# Reshaping a minibinder against an AAA ATPase

The target is an AAA ATPase from the Terrabacteria group, possibly a single domain of it: MIISEVSQGQKAPYSVSGTVLTVGTVAIDLQERQQSVQNVVNVCLDNQLQTMAEGLGAWYVATIVIPPRQRQLTPTGELDEDENEIMTEIGLPLDTNRVELRLWGLPQAYNQESIPEESNEEVSE

The starting binder has 92 residues: GIYRFKIKSKKYGDLEIIIDLDKDELTVKRNGKIEQIFDGKMLERTARDEFGVKADKKKLASLVRYSSQFIVLLYYLVKTGKIKSSPIEINN

Computed backbone of the complex, before any changes:
């Protein structure tokens, strides 16, 4: 797996078991997600900067770039009329070494107590 | 060059975003203190992967200004010349 850092600071823990990448509490089956084109999967913090979930949110935790499925021409073992090898195209399993995991620094608020509630969110003055 | 953007928020503090294109860096300060320094090349790659052809000022205006998506797109628009001046302040 290709590990890149977007910013300094604490990163979410991650692990890989087979083709499953876990970032914090979010598990992603990389092989299941692989497509015929590049597939970008995000893990983000929610608007309270406390809970990690797949998809878009307030703050990137990880950006996972899954490469397109590789294909290989393989001889069938048979010959055509002109005695040339007959070839077939086989999709290859995911090579997890080709997956990029971009890690973002976690914001300071992530490990703090919950923001005291609310009154309403205030925007610029 | 260097570009500076200021965002005021009572909930999230006063943010200053400093983009230094000569260093390929984006710095976020919160209430006058450096919070994070981002690798501009990684921001640019993320912007291409995330926004593609929709990387424009209209999309930027739709993003929450304390979000990392805003930071990514802002850097990209400055880097690609779609934002050519450094506003002193961005309204939240």

The site is made of target strands and their adjoining loops. Binder strand 4 pairs with the backbone of target Val6, helix 1 lies across target Arg102 and its polar neighbours, and helix 3 meets an aromatic patch formed by target Trp59, Tyr60 and Trp104. Every structure and outcome here is computed, and none has been confirmed by experiment.

## Round 1: Glu50Tyr

Binder Glu50, in helix 1, hydrogen-bonds to target Asn42 and rests against Tyr60. The predicted call on Glu50Tyr is worse. The tyrosine reaches target Leu56 but gives up the old contacts, apparently a poor trade, so the starting sequence remains the working design.

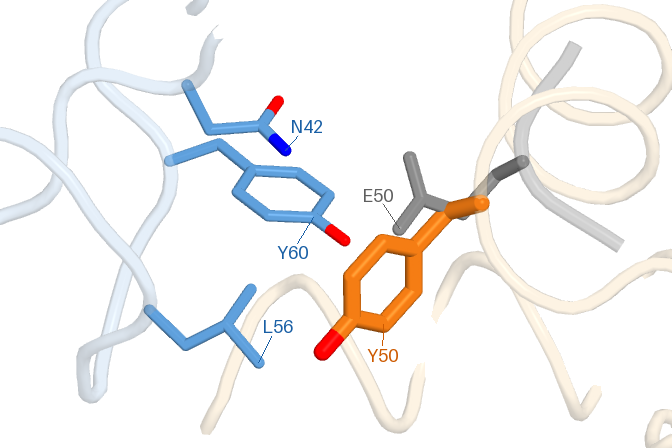
Glu50Tyr, with the old side chain gray, the new one orange, and target Asn42, Leu56 and Tyr60 blue. Here and below, any dashes link polar atoms that lie close in one sampled model; the discussion ignores those that don't recur across predictions.

## Round 2: Gln36Lys and Ile37Tyr

On binder strand 4, Gln36 hydrogen-bonds to target Ser7 and the Gly105 backbone, while Ile37 grazes target residues Val6 to Gln8. For binding, Gln36Lys with Ile37Tyr is predicted to be strongly detrimental. The binder can no longer be placed reliably. Either the added charge or the larger ring might disturb this strand edge.

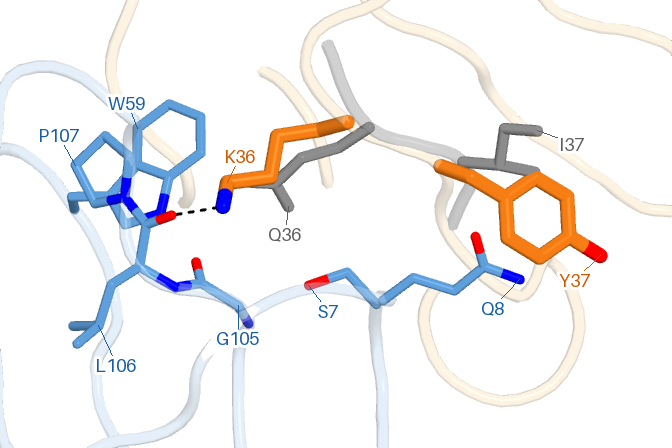
Gln36Lys and Ile37Tyr near target Ser7, Gln8 and Gly105.

## Round 3: Asp39Ala

Binder Asp39, also on strand 4, pairs backbone to backbone with target Val6. The binder with Asp39Ala is predicted to underperform the working design. The pairing survives and contacts even appear elsewhere, so the contacts do not explain the loss.

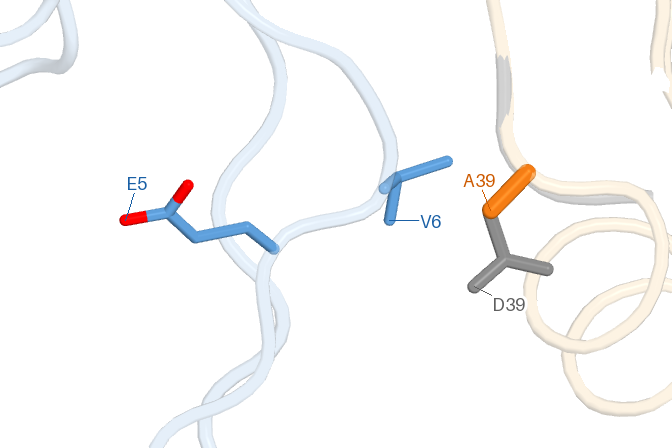
Asp39Ala beside target Glu5 and Val6.

## Round 4: Thr46Met and Ser67Arg

Binder Thr46, in helix 1, hydrogen-bonds to target Arg102 and touches Tyr60 and Trp104; binder Ser67, in helix 3, touches target Ala58. If you make Thr46Met and Ser67Arg, predicted binding goes down.

Met46 lies among target Val6, Thr63, Arg102 and Trp104, while Arg67 meets target Trp59 and forms a salt bridge with Glu121. However, the hydrogen bonds from binder Thr46 and Gln36 disappear, which may outweigh those gains.

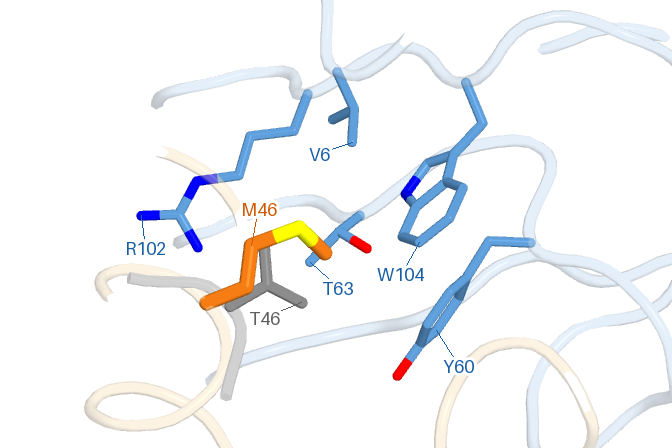
Thr46Met among target Val6, Tyr60, Thr63, Arg102 and Trp104.

## Round 5: Asp39Val and Met42Ile

Binder Asp39 holds the backbone pairing with target Val6, and Met42, in helix 1, covers target Ser4, Val6 and Arg102. The computed call on Asp39Val with Met42Ile is better, and both enter the working design.

Val39 keeps the pairing and adds packing against target Val6. Ile42 still touches target Val6 and Arg102, and binder Arg45 gains a hydrogen bond to target Ser4. Branched hydrophobic side chains plausibly fit well around the target's valine, though neither change can take the credit alone.

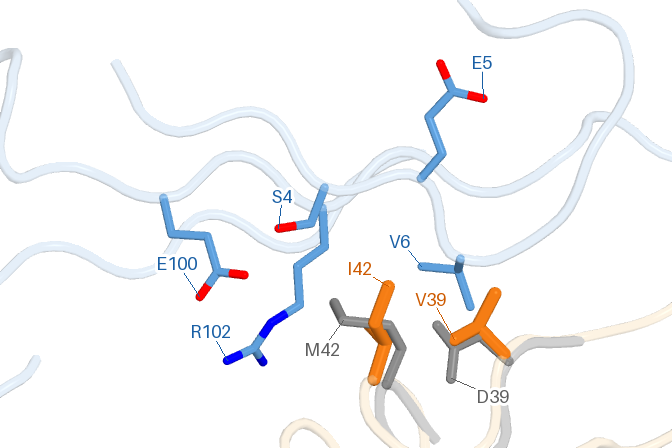
Met42Ile and Asp39Val near target Ser4, Val6 and Arg102.

## Round 6: Arg45Tyr, Ser68Asn and Val72Arg

Binder Arg45 bonds to target Ser4 and forms a salt bridge with Glu100. In binder helix 3, Ser68 nestles into the aromatic patch and Val72 touches target Trp104. Together, Arg45Tyr, Ser68Asn and Val72Arg are predicted to be severely detrimental to binding. No dependable arrangement emerges; removing a salt bridge and pushing charge into the aromatic patch are both plausible causes.

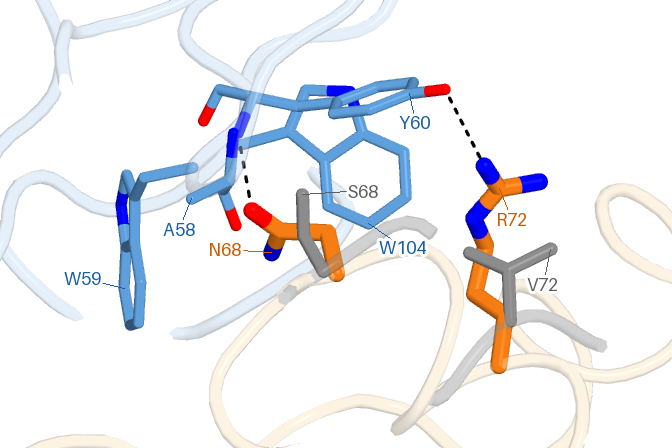
Ser68Asn and Val72Arg by target Trp59, Tyr60 and Trp104.

## Round 7: Gln36Met

Binder Gln36 still hydrogen-bonds to target Ser7 and the Gly105 backbone. The binder with Gln36Met roughly matches the working design in predicted binding, and the change is not kept. Methionine lies against the same residues without those bonds, suggesting that packing can stand in for them.

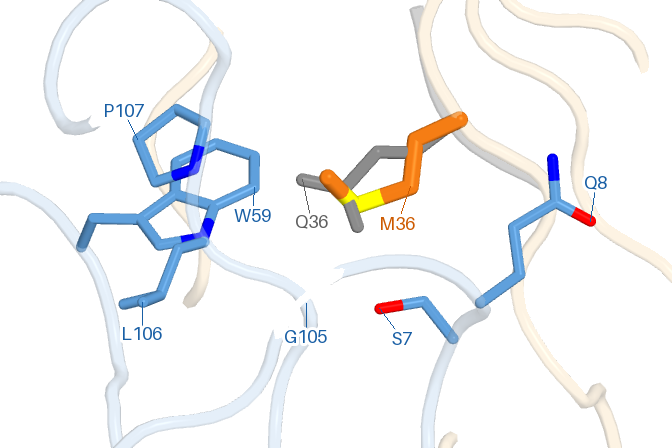
Gln36Met beside target Ser7 and Gly105.

## Round 8: Glu35Lys, Glu50Lys and Ile71Phe

Binder Glu35, on strand 4, skims target Pro107 and Gln108; Glu50 bonds to target Asn42; and Ile71, in helix 3, touches target Trp59. Make Glu35Lys, Glu50Lys and Ile71Phe, and modelled binding falls sharply.

Lys35 bonds to target Gln108 and Phe71 stays against target Trp59, but Lys50 only brushes target Leu56 and Tyr60. Losing the bond to target Asn42 echoes round 1, although bonds to target Ser4 and Ser7 also vanish.

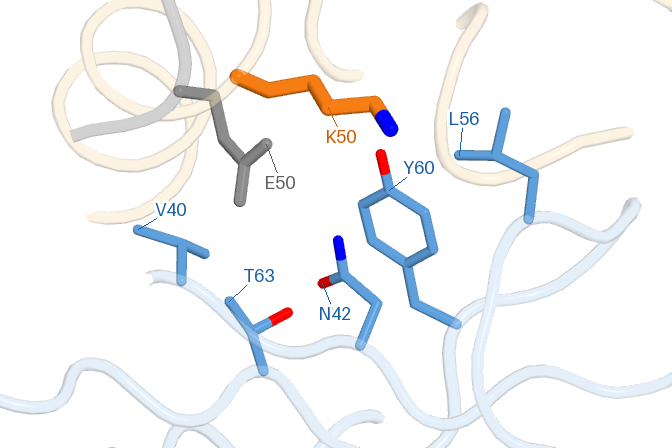
Glu50Lys near target Asn42, Leu56 and Tyr60.

## Round 9: Asp49Ala

Binder Asp49, in helix 1, forms a salt bridge with target Arg102, hydrogen-bonds to Gln38 and touches Val40. The predicted call on Asp49Ala is far worse. This change alone leaves the binder without a reliable placement. The carboxylate probably anchors the helix and offsets the repulsion between binder Arg45 and target Arg102.

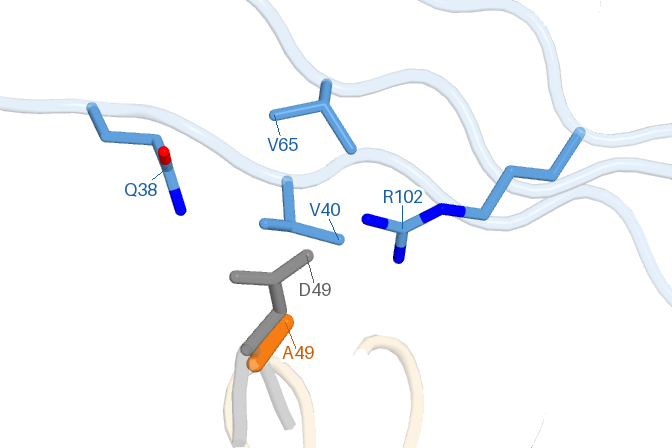
Asp49Ala among target Gln38, Val40 and Arg102.

## Round 10: Ser68Trp

Binder Ser68 sits against the aromatic patch and bonds to the backbones of target Ala58 and Tyr60. For binding, Ser68Trp is computed to be detrimental. The indole reaches target Pro107, but the Tyr60 bond goes, and binder Phe38 and Ile71 lose contact with target Trp59. The large ring seems to crowd its neighbours.

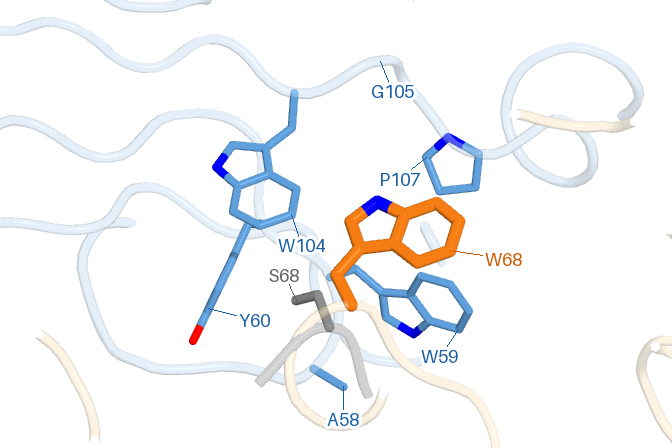
Ser68Trp among target Trp59, Tyr60, Trp104 and Pro107.

## Round 11: Phe38Ile, Ile42Met and Thr46Val

Binder Phe38, on strand 4, contacts target Ser7, Trp59 and Trp104; Ile42 touches target Val6 and Arg102; and Thr46 bonds to that arginine. The binder with Phe38Ile, Ile42Met and Thr46Val is expected to fall far short of the working design. Its position becomes uncertain, perhaps because it loses an aromatic ring and a bonding hydroxyl at once.

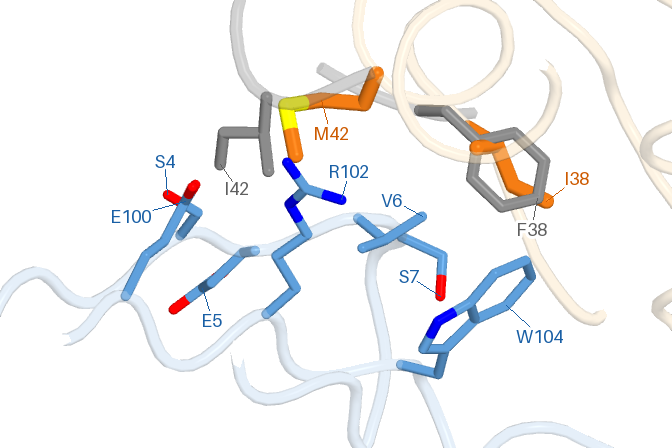
Ile42Met and Phe38Ile near target Val6, Ser7, Arg102 and Trp104.

## Round 12: Ser67Leu

Binder Ser67 now makes only glancing contact with target Ala58. If you make Ser67Leu, predicted binding goes up, and the change joins the working design.

Leu67 rests against target Trp59 and takes over the backbone bond to target Ala58 from binder Ser68. Binder Lys11 also gains a bond to the backbone of target Asn47. Leucine probably gives the indole a good nonpolar partner; arginine reached it in round 4, but came with a charge and another change.

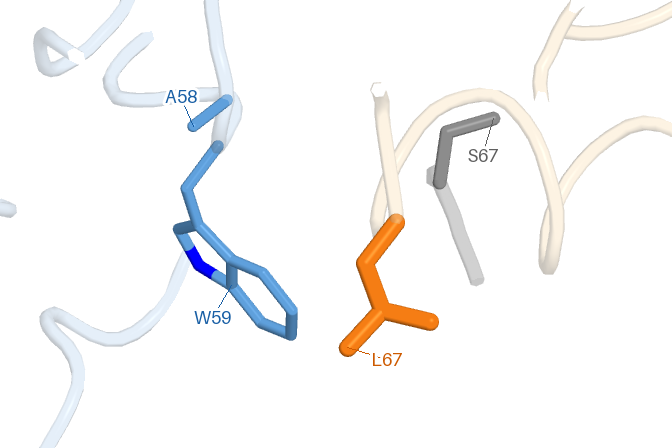
Ser67Leu beside target Ala58 and Trp59.

## Round 13: Glu35Val and Glu50Lys

Binder Glu35 lies at the edge of contact with target Gln108, and Glu50 bonds to target Asn42. The modelled call on Glu35Val with Glu50Lys is far worse. Val35 finds no lasting partner, and Lys50 bonds to target Tyr60 instead. Each replacement of binder Glu50 has lost its original bond and fared worse, making that position the likelier cause.

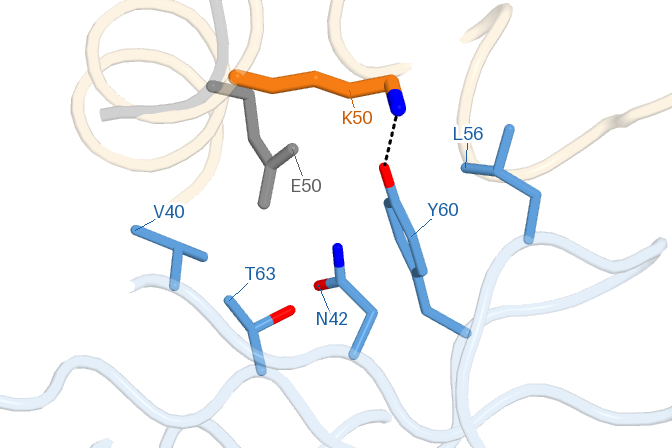
Glu50Lys with target Val40, Asn42 and Tyr60.

## Round 14: Arg30Leu and Val72Trp

Binder Arg30, on strand 3, has no persistent target contact, while Val72 sits against target Trp104. For binding, Arg30Leu with Val72Trp is predicted to be strongly detrimental.

Neither new residue holds a contact, and the binder shifts. Its Ile37 pairs with target Gln8, but contacts with target Asn47, Trp59 and Arg102 are lost. Tryptophan is probably too large for the valine's space, though Arg30Leu may contribute.

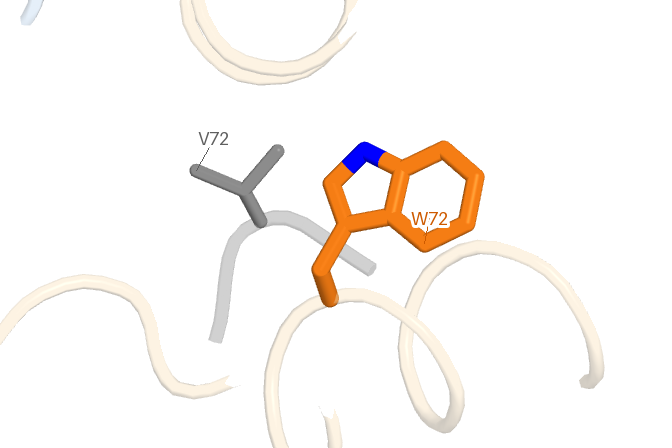
Val72Trp, with the old binder superimposed on the new pose and no target residue near enough to draw.

## Round 15: Glu35Leu, Gln36Asp and Ser68Thr

Binder Glu35 grazes target Gln108, Gln36 bonds to target Ser7 and Gly105, and Ser68 bonds to the backbone of target Tyr60 within the aromatic patch. The binder with Glu35Leu, Gln36Asp and Ser68Thr is predicted to outbind the working design, and all three are carried forward.

Leu35 makes no stable contact, and Thr68 preserves the serine's interactions. Asp36 keeps the bond to target Ser7 and trades Gly105 for the backbones of Gln8 and Gly9, while binder Ile37 pairs with target Gln8. A carboxylate suits backbone amides and may secure this longer strand pairing, but its share of the gain is not isolated.

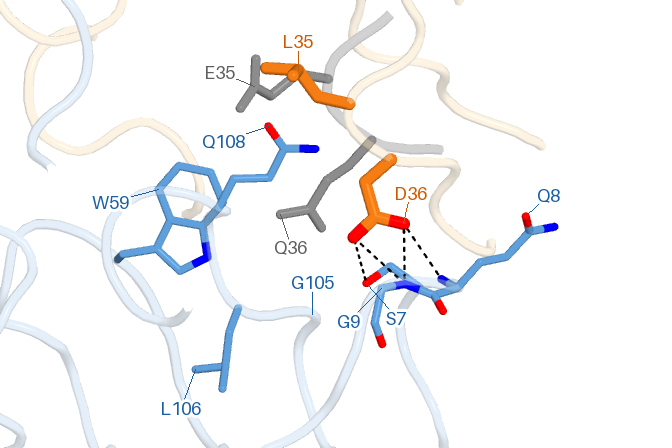
Gln36Asp and Glu35Leu near target Ser7, Gln8, Gly9 and Gln108.

## Round 16: Lys10Tyr and Phe38Glu

Binder Lys10, in a loop, just reaches target Glu121, and Phe38 lies against target Ser7 and Trp104. Make Lys10Tyr and Phe38Glu, and expected binding drops steeply. No trustworthy complex results. Putting a carboxylate where a ring met the target's tryptophan seems the likelier problem.

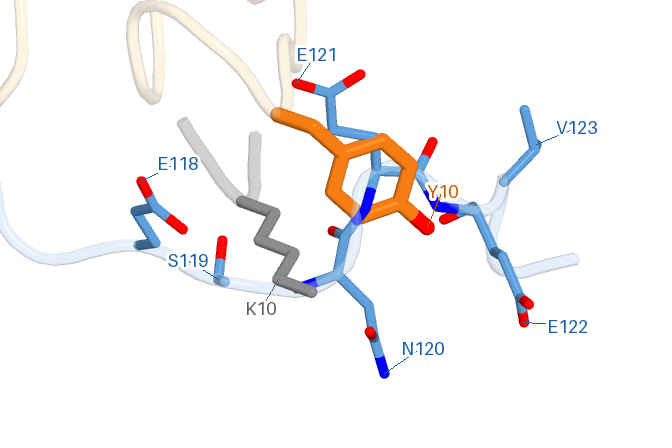
Lys10Tyr near target Glu121 and Glu122, with the variant superimposed on the earlier design's pose.

## Round 17: Lys10Gln, Lys11Asn and Val39Ile

Binder Lys10 skims target Glu121, its loop neighbour Lys11 bonds to the backbone of target Asn47, and Val39 pairs with target Val6. The predicted call on Lys10Gln, Lys11Asn and Val39Ile is worse, so the working design stands.

Neither new loop residue stays in contact. Ile39 keeps the pairing, but binder Ile42 loses touch with target Ser4. Asparagine may be too short to replace the lysine, or the larger Ile39 may nudge its neighbours.

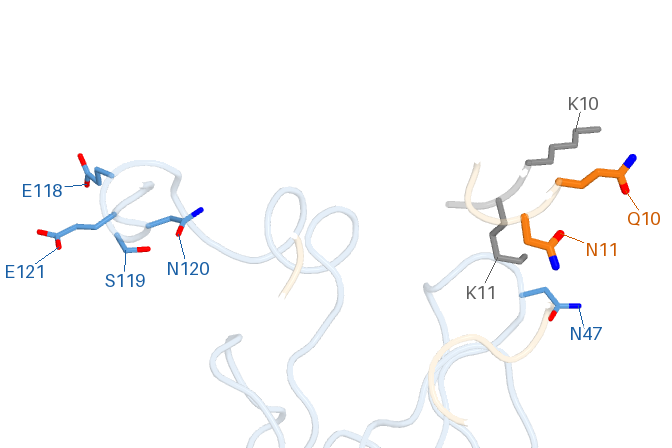
Lys11Asn and Lys10Gln with target Asn47 and Glu121.

## What this target wants

The best design comes from round 15 and carries Glu35Leu, Gln36Asp, Asp39Val, Met42Ile, Ser67Leu and Ser68Thr: GIYRFKIKSKKYGDLEIIIDLDKDELTVKRNGKILDIFVGKILERTARDEFGVKADKKKLASLVRYLTQFIVLLYYLVKTGKIKSSPIEINN

It is predicted to bind far better than the start, with a confidently modelled interface.

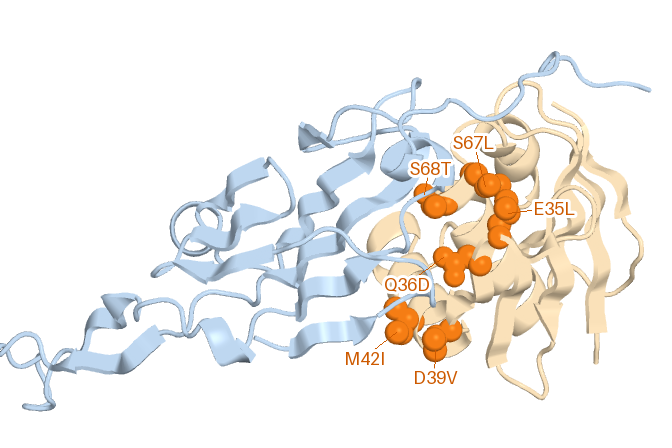
The final complex, with the target pale blue, the binder pale orange and the side chains that differ from the start as orange spheres.

Along the target's Val6 to Gly9 edge, the predictions favor backbone pairing through binder positions 37 and 39, supported by Asp36 and the compact hydrophobic Val39 and Ile42, although those side chains arrived in combined changes. On binder helix 1, they favor acids: Asp49 facing target Arg102, and Glu50 facing target Asn42. Binder Arg45 and Thr46 complete that polar network, with less direct support.

Around the target's aromatic patch, they favor nonpolar cover from binder Phe38, Leu67 and Val72, with a small hydroxyl side chain at position 68. They disfavor removing either helix 1 acid or putting tryptophan at 68. Judging from combined changes only, charge at binder position 38 and bulk or charge at 72 are also best avoided.